How does a protein grip a helical surface where greasy side chains lie right beside charged ones? Leucine and isoleucine favor being covered, while glutamate and lysine need water or a polar partner. That is the problem posed by this site on an archaeal HEPN domain-containing protein, and the binder facing it is a nanobody of 114 residues. All structures and binding effects here are predictions from scoring modelled interfaces, not measurements.

The target sequence is: MTSIGEHKKKIKEHLEEIEDAIDEGIEKKPITIGFHCSACSIQFLELYLHVINKISIGKIVKHDWFKKPKPEQKKEPLIERKLNVNFSKKQEIYDLIYKIEEERNILMYGKPVKNQIKEILNNFLKLKETFFGLFKNENVKI

The starting nanobody is: QVQLQESGGGLVQAGGSLRLSCAASGSNAIFPGMGWYRQAPGKQREFVAISDLFSTEYAGSVKGRFTISRDNAKNTVYLQMNSLEPEDTAVYYCNVETLTREYWGQGTQVTVSA

Residues are numbered sequentially along each chain, not by an antibody scheme. Mutations are always in the binder, whose loops CDR1, CDR2 and CDR3 reach the target. The starting design is our first running best.

The first candidate changes serine 27 to glutamine, proline 32 to histidine and leucine 99 to phenylalanine. In CDR1, Ser27 hydrogen-bonds to the target's Asp23 and Pro32 rests on its Leu125, while Leu99 in CDR3 nestles against its Ile18, Glu19, Leu125 and Lys128. If these were the only differences from the running best, would predicted binding remain the same? No, it would decrease. The complex has no reliable pose, and with three mutations at once we cannot single out a cause.

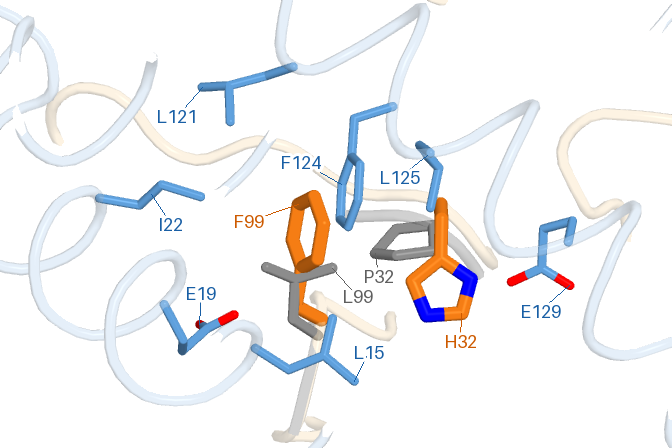
Leucine 99 to phenylalanine and proline 32 to histidine near the target's Glu19, Ile22 and Leu125, with old side chains gray, new ones orange and target residues blue. The close-ups each come from a single predicted structure, whose polar contacts are dashed; only those that persist from model to model count as bonds in the text.

Now take leucine 99 to phenylalanine alone, keeping a hydrophobic residue against the target's Ile18 and Leu125. Does this weaken or strengthen the modelled association? It weakens it. Again the binder's placement is uncertain, perhaps because a flat, rigid ring fits poorly where a branched chain sat.

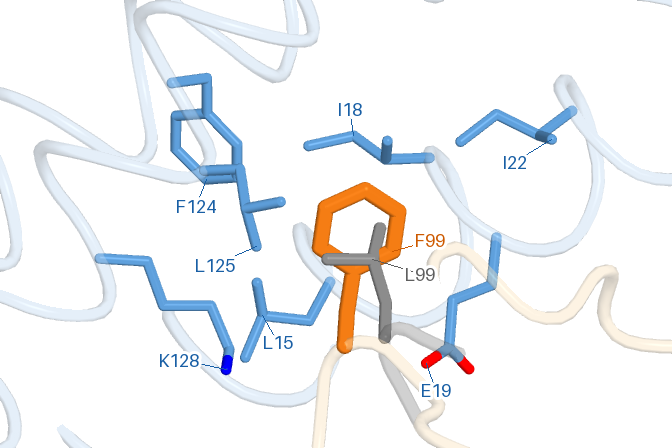
Leucine 99 to phenylalanine among the target's Ile18, Glu19, Leu125 and Lys128.

Arg101 in CDR3 only grazes the target's Glu19. What happens to predicted binding when we change arginine 101 to lysine? It likely stays put, so we keep arginine. Lysine grazes Glu19 too, and one flexible, positive side chain seems to serve as well as another.

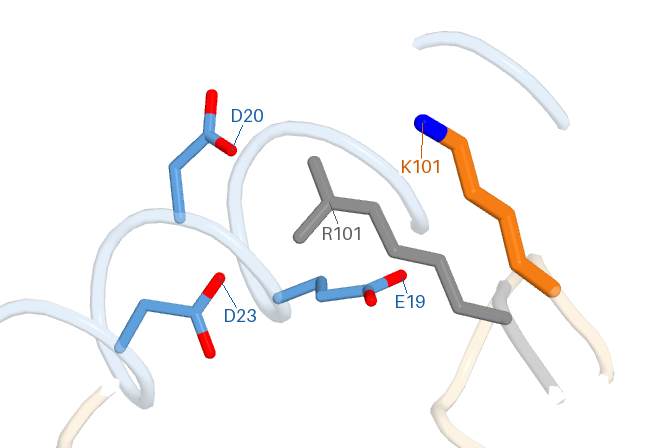
Arginine 101 to lysine beside the target's Glu19, Asp20 and Asp23.

Return to the binder's Leu99, between the target's Ile18, Glu19, Leu125 and Lys128. If leucine 99 to tryptophan were the only difference, would computed binding remain the same? No, it would fall. No dependable pose emerges, and as with phenylalanine, the ring may be too bulky for the space.

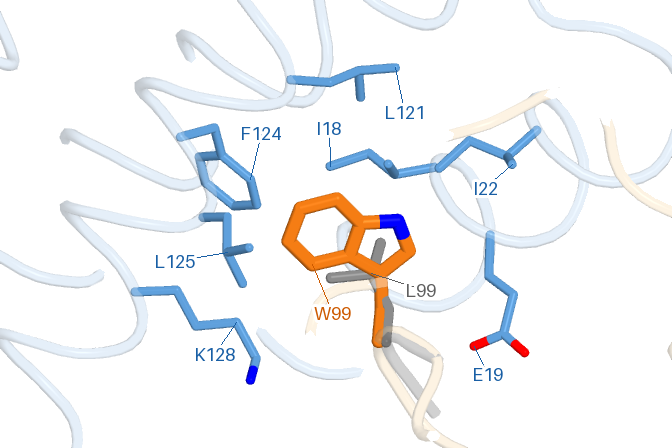
Leucine 99 to tryptophan with the target's Ile18, Ile22, Phe124 and Leu125.

In CDR1, Ile30 lies against the target's Leu121 and Leu125. Does changing isoleucine 30 to arginine weaken or strengthen the predicted association? It weakens it, leaving the pose in doubt. A charge pressed against two leucines would give up water without gaining a partner, which is a plausible reason.

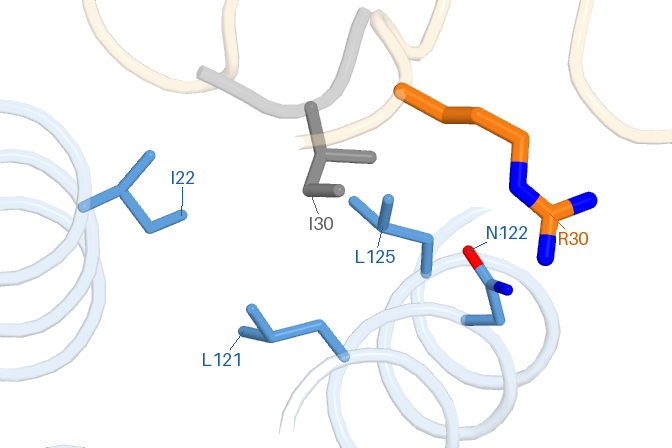
Isoleucine 30 to arginine, laid onto the earlier design's pose, near the target's Ile22, Leu121 and Leu125.

Thr100 in CDR3 touches the target's Leu15, Glu16 and Glu19, and its backbone hydrogen-bonds to Glu19. What happens to modelled binding with threonine 100 to tryptophan? It likely goes down. The candidate finds no convincing position, possibly because the large ring crowds the helix and pushes the loop away.

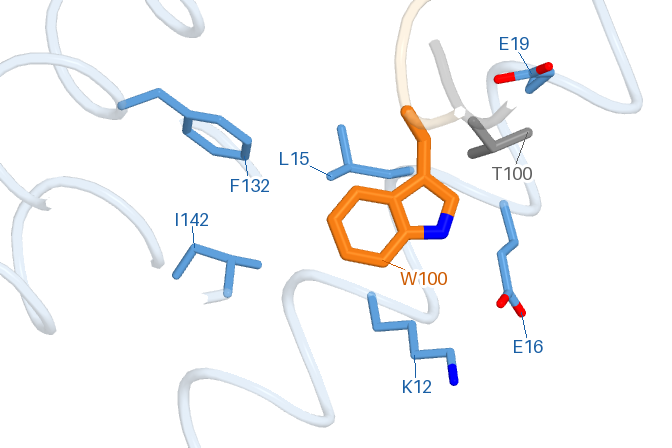
Threonine 100 to tryptophan near the target's Lys12, Leu15, Glu16 and Glu19.

Consider again the binder's Arg101, in light contact with the target's Glu19. If we changed only arginine 101 to tyrosine, would predicted binding hold steady? No, it would drop, and the pose becomes unreliable. So faint a contact hardly explains this, but since lysine is tolerated, positive charge or flexibility may matter beside this acidic stretch.

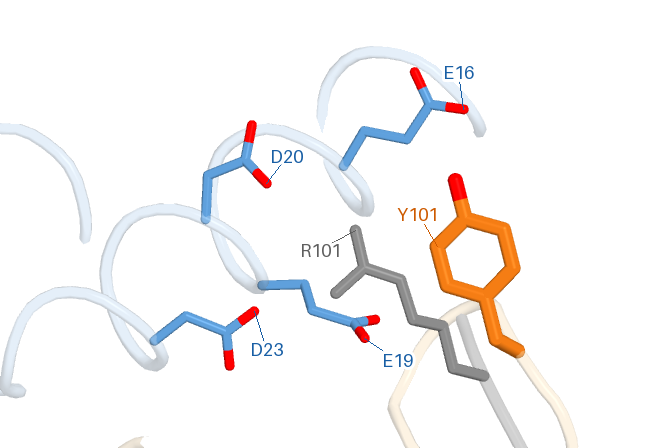
Arginine 101 to tyrosine facing the target's Glu16, Glu19, Asp20 and Asp23.

The next candidate combines isoleucine 30 to lysine with two CDR2 mutations, leucine 53 to isoleucine and phenylalanine 54 to tyrosine. Ile30 covers the target's Leu121 and Leu125, Leu53 also meets Leu125, and Phe54 leans on Lys126. Is the computed association weaker or stronger? It is weaker, with no trustworthy pose. The new charge at position 30 is a suspect, given the arginine result, but the three effects cannot be separated.

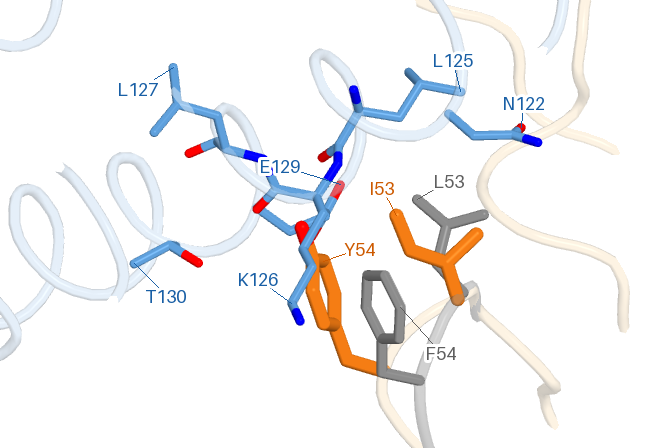
Phenylalanine 54 to tyrosine and leucine 53 to isoleucine, laid onto the earlier design's pose, by the target's Leu125, Lys126 and Glu129.

The binder's Thr100 sits against the target's Leu15 and two acids, Glu16 and Glu19. What happens to predicted binding with threonine 100 to lysine? It likely declines, and the complex does not settle into a clear arrangement. Together with tryptophan, this suggests that a compact shape matters more here than an opposite charge.

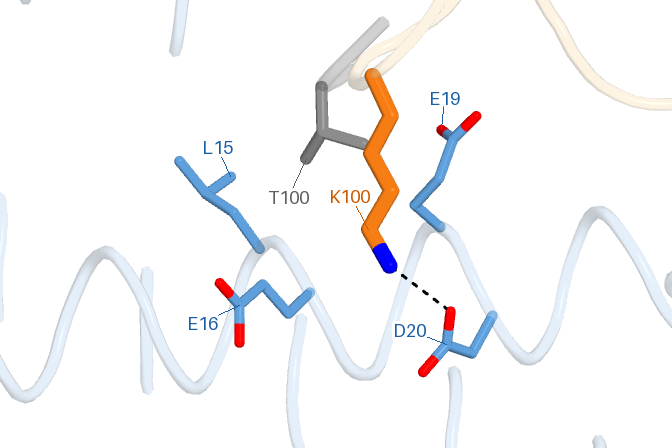
Threonine 100 to lysine beside the target's Leu15, Glu16, Glu19 and Asp20.

Suppose leucine 99 to isoleucine were the only difference, moving the branch of the side chain that meets the target's Ile18, Glu19, Leu125 and Lys128. Would modelled binding remain the same? Yes, roughly, so leucine stays. Isoleucine trades Lys128 for Leu15 and hydrogen-bonds to Glu19 through its backbone, while the binder's Phe54 and Arg101 add some packing. A similar aliphatic volume apparently does a similar job.

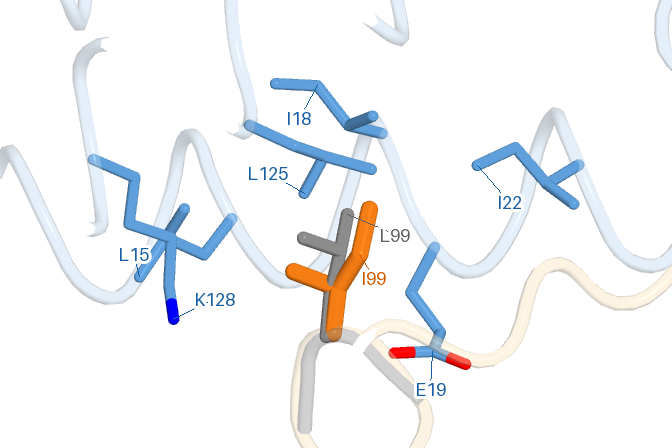
Leucine 99 to isoleucine among the target's Leu15, Ile18, Glu19 and Leu125.

Asp52 in CDR2 has no lasting contact with the target. Does changing aspartate 52 to arginine weaken or strengthen the predicted association? It strengthens it greatly, and this becomes the running best. Arg52 packs against the target's Glu129, which also gains a hydrogen bond from the backbone of Leu53. The binder's Phe54 reaches Leu125 and its Ile30 moves from Leu121 to Ile22, while Ser27 loses its bond to Asp23 and Pro32 leaves Leu125. Replacing a negative charge with a positive one probably lets CDR2 settle beside Glu129.

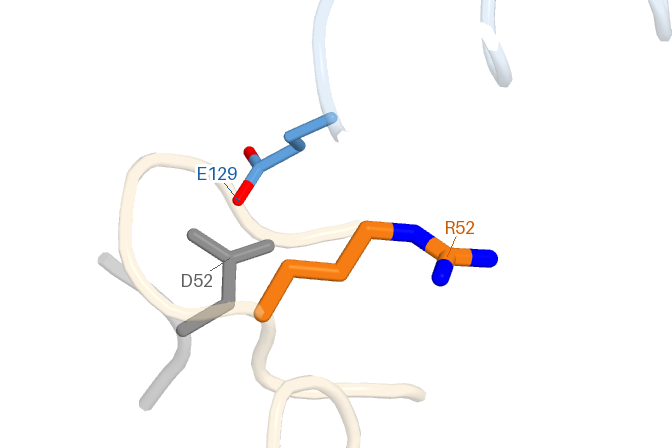
Aspartate 52 to arginine with the target's Glu129.

In this new running best, Leu99 touches the target's Ile18, Glu19 and Lys128, with a backbone hydrogen bond to Glu19. What happens to computed binding with leucine 99 to glycine? It likely falls sharply, and no credible pose remains. Glycine removes the side chain and loosens the backbone, either of which could unseat CDR3.

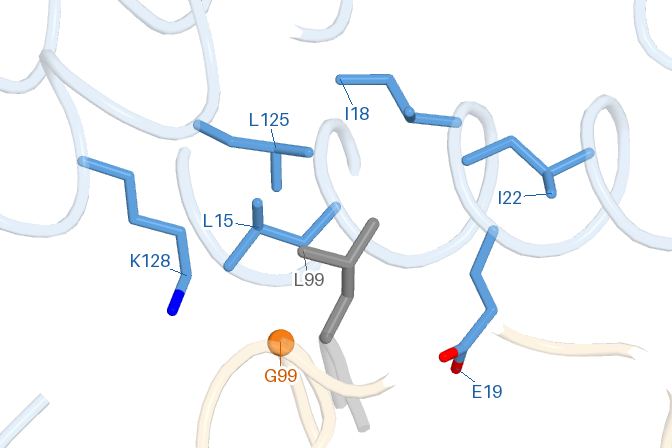
Leucine 99 to glycine, laid onto the earlier design's pose, near the target's Ile18, Glu19 and Lys128.

Next come proline 32 to valine, arginine 52 to asparagine and serine 55 to threonine. Pro32 now has no steady partner, Arg52 lies against the target's Glu129, and Ser55 in CDR2 hydrogen-bonds to Glu129 through both backbone and side chain. With these differences, would predicted binding remain the same? No, it would decrease a great deal. The pose shifts: Val32 reaches the target's Leu125, but Asn52 holds nothing, Thr55 merely brushes Asn122, and Leu53 loses its bond to Glu129. Letting go of Glu129 is the likely cost, though no one mutation can be blamed.

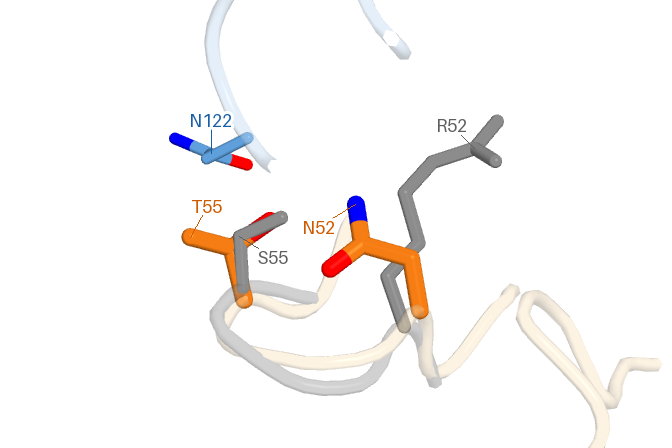
Serine 55 to threonine and arginine 52 to asparagine near the target's Asn122, with the old binder laid onto the new pose.

The binder's Thr100 still touches the target's Leu15, Glu16 and Glu19, and its hydroxyl now hydrogen-bonds to Glu19. Does threonine 100 to valine weaken or strengthen the modelled association? It does neither, and we keep threonine. Valine retains the packing and bonds to Glu19 through its backbone, while Arg101 gains a salt bridge to that glutamate. The small, branched shape seems more important than the hydroxyl.

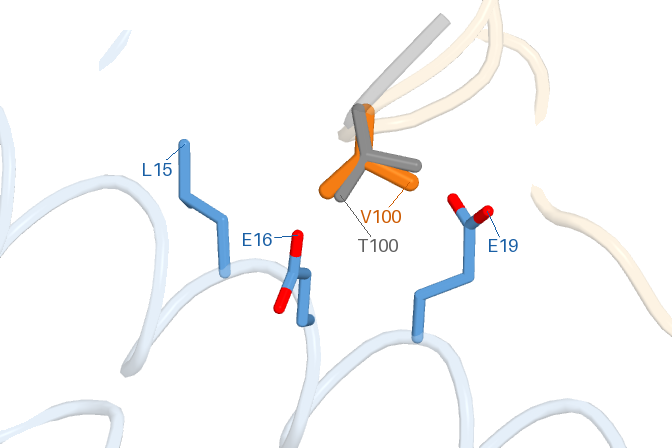
Threonine 100 to valine against the target's Leu15, Glu16 and Glu19.

The binder's Phe54 rests on the target's Leu125, Lys126 and Glu129, with a backbone hydrogen bond to Glu129. What happens to predicted binding with phenylalanine 54 to glutamine? It likely goes up, giving a new running best. Gln54 gives up Leu125 but keeps the other contacts, and adds hydrogen bonds to the target's Thr130 and the backbone of Lys126. These may outweigh losses elsewhere, where Ile30 leaves Leu125 and the binder's Glu57 loses a salt bridge to Lys136.

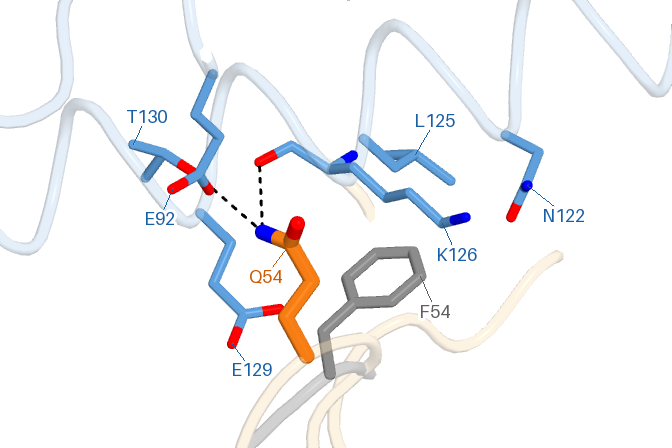
Phenylalanine 54 to glutamine near the target's Leu125, Lys126, Glu129 and Thr130.

Now combine serine 27 to arginine, glutamine 54 to asparagine and leucine 99 to tyrosine. Ser27 skims the target's Asp23, Gln54 engages Lys126, Glu129 and Thr130, and Leu99 meets Leu15, Ile18, Glu19 and Lys128. Would computed binding stay the same? No, it would be much weaker. Arg27 only skims Ile22 and Asp23, and the shorter Asn54 keeps just its backbone bond to Glu129. Tyr99 leaves Leu15 and Ile18 for Ile22, Phe124 and Leu125, while the binder's Asn28 loses Asp23 and its Ile30 loses Ile22. The ring may be displacing CDR1, but the mutations are not tested apart.

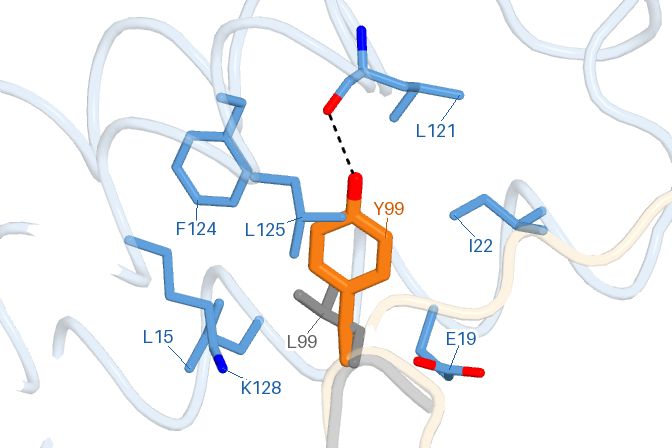
Leucine 99 to tyrosine among the target's Glu19, Ile22, Phe124 and Leu125.

Another candidate changes alanine 29 to valine, proline 32 to threonine and glutamine 54 to phenylalanine. Ala29 in CDR1 has no steady contact, Pro32 is back on the target's Leu125, and Gln54 hydrogen-bonds to Lys126, Glu129 and Thr130. Does this weaken or strengthen the predicted association? It strengthens it, and all three mutations enter the running best. Val29 stays clear of the target and Thr32 only grazes Leu125, but Phe54, Ile30 and Leu99 all regain Leu125, and Glu57 recovers its salt bridge to Lys136. Since glutamine beat phenylalanine earlier, the CDR1 mutations may help by reshaping their loop, although neither is isolated and their own contacts do not explain the gain.

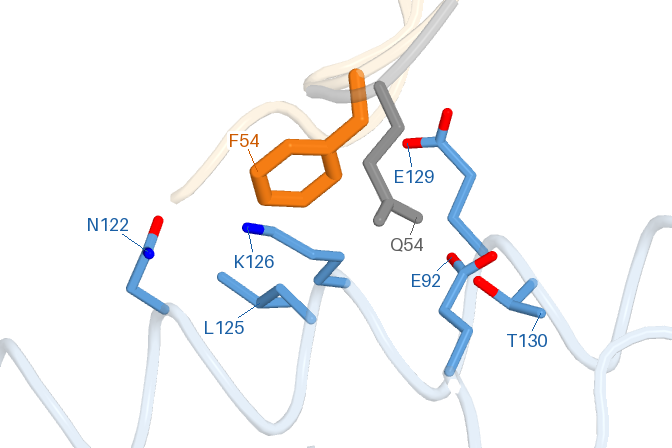
Glutamine 54 to phenylalanine by the target's Leu125, Lys126, Glu129 and Thr130.

The binder's Leu99 once more touches the target's Ile18, Glu19, Leu125 and Lys128. What happens to modelled binding with leucine 99 to valine? It likely stays put, so leucine remains. Valine packs only against Leu15 and Glu19 but keeps the backbone hydrogen bond to Glu19. Meanwhile the binder's Thr32 settles on Leu125 and its Arg101 on Glu19, which may make up for the shorter side chain.

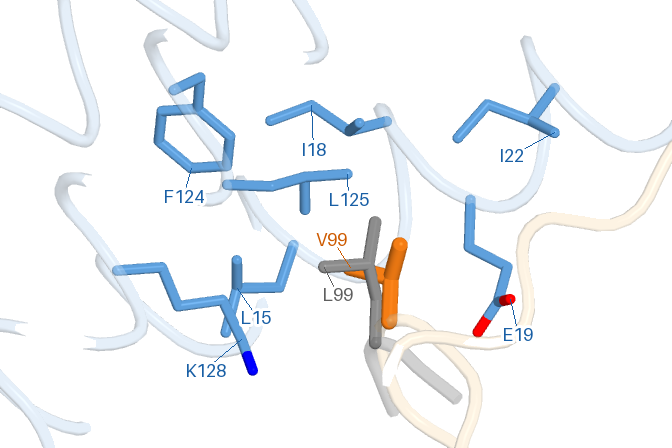
Leucine 99 to valine with the target's Leu15, Ile18, Glu19 and Leu125.

The best design overall thus carries alanine 29 to valine, proline 32 to threonine and aspartate 52 to arginine, with position 54 back at phenylalanine. It has a confidently modelled interface and is predicted to bind far better than the start.

Its sequence is: QVQLQESGGGLVQAGGSLRLSCAASGSNVIFTGMGWYRQAPGKQREFVAISRLFSTEYAGSVKGRFTISRDNAKNTVYLQMNSLEPEDTAVYYCNVETLTREYWGQGTQVTVSA

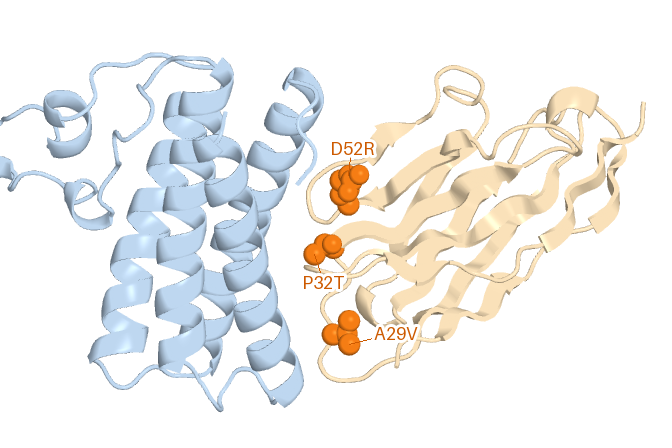
The whole final complex, with the target pale blue, the binder pale orange and the side chains that differ from the start as orange spheres.

So what does this target want? The predictions favor a binder that holds two glutamates and covers the hydrophobic patch between them. At the target's Glu129, they favor arginine at binder position 52, supported by hydrogen bonds from the backbones of residues 53 to 55 and the hydroxyl of Ser55. At the target's Glu19, they favor hydrogen bonds from Thr98 and the CDR3 backbone, with leucine, isoleucine or valine at 99, compact threonine or valine at 100, and arginine or lysine at 101.

Between these anchors, the favored design covers the target's Leu125 with Ile30, Leu53, Phe54 and Leu99, and position 54 can also succeed with glutamine's hydrogen bonds. At the edges, the binder's Asn28 meets Asp23 and its Glu57 pairs with Lys136. The predictions argue against a positive charge at 30, aspartate at 52, aromatic rings or glycine at 99, long or bulky side chains at 100, and tyrosine at 101.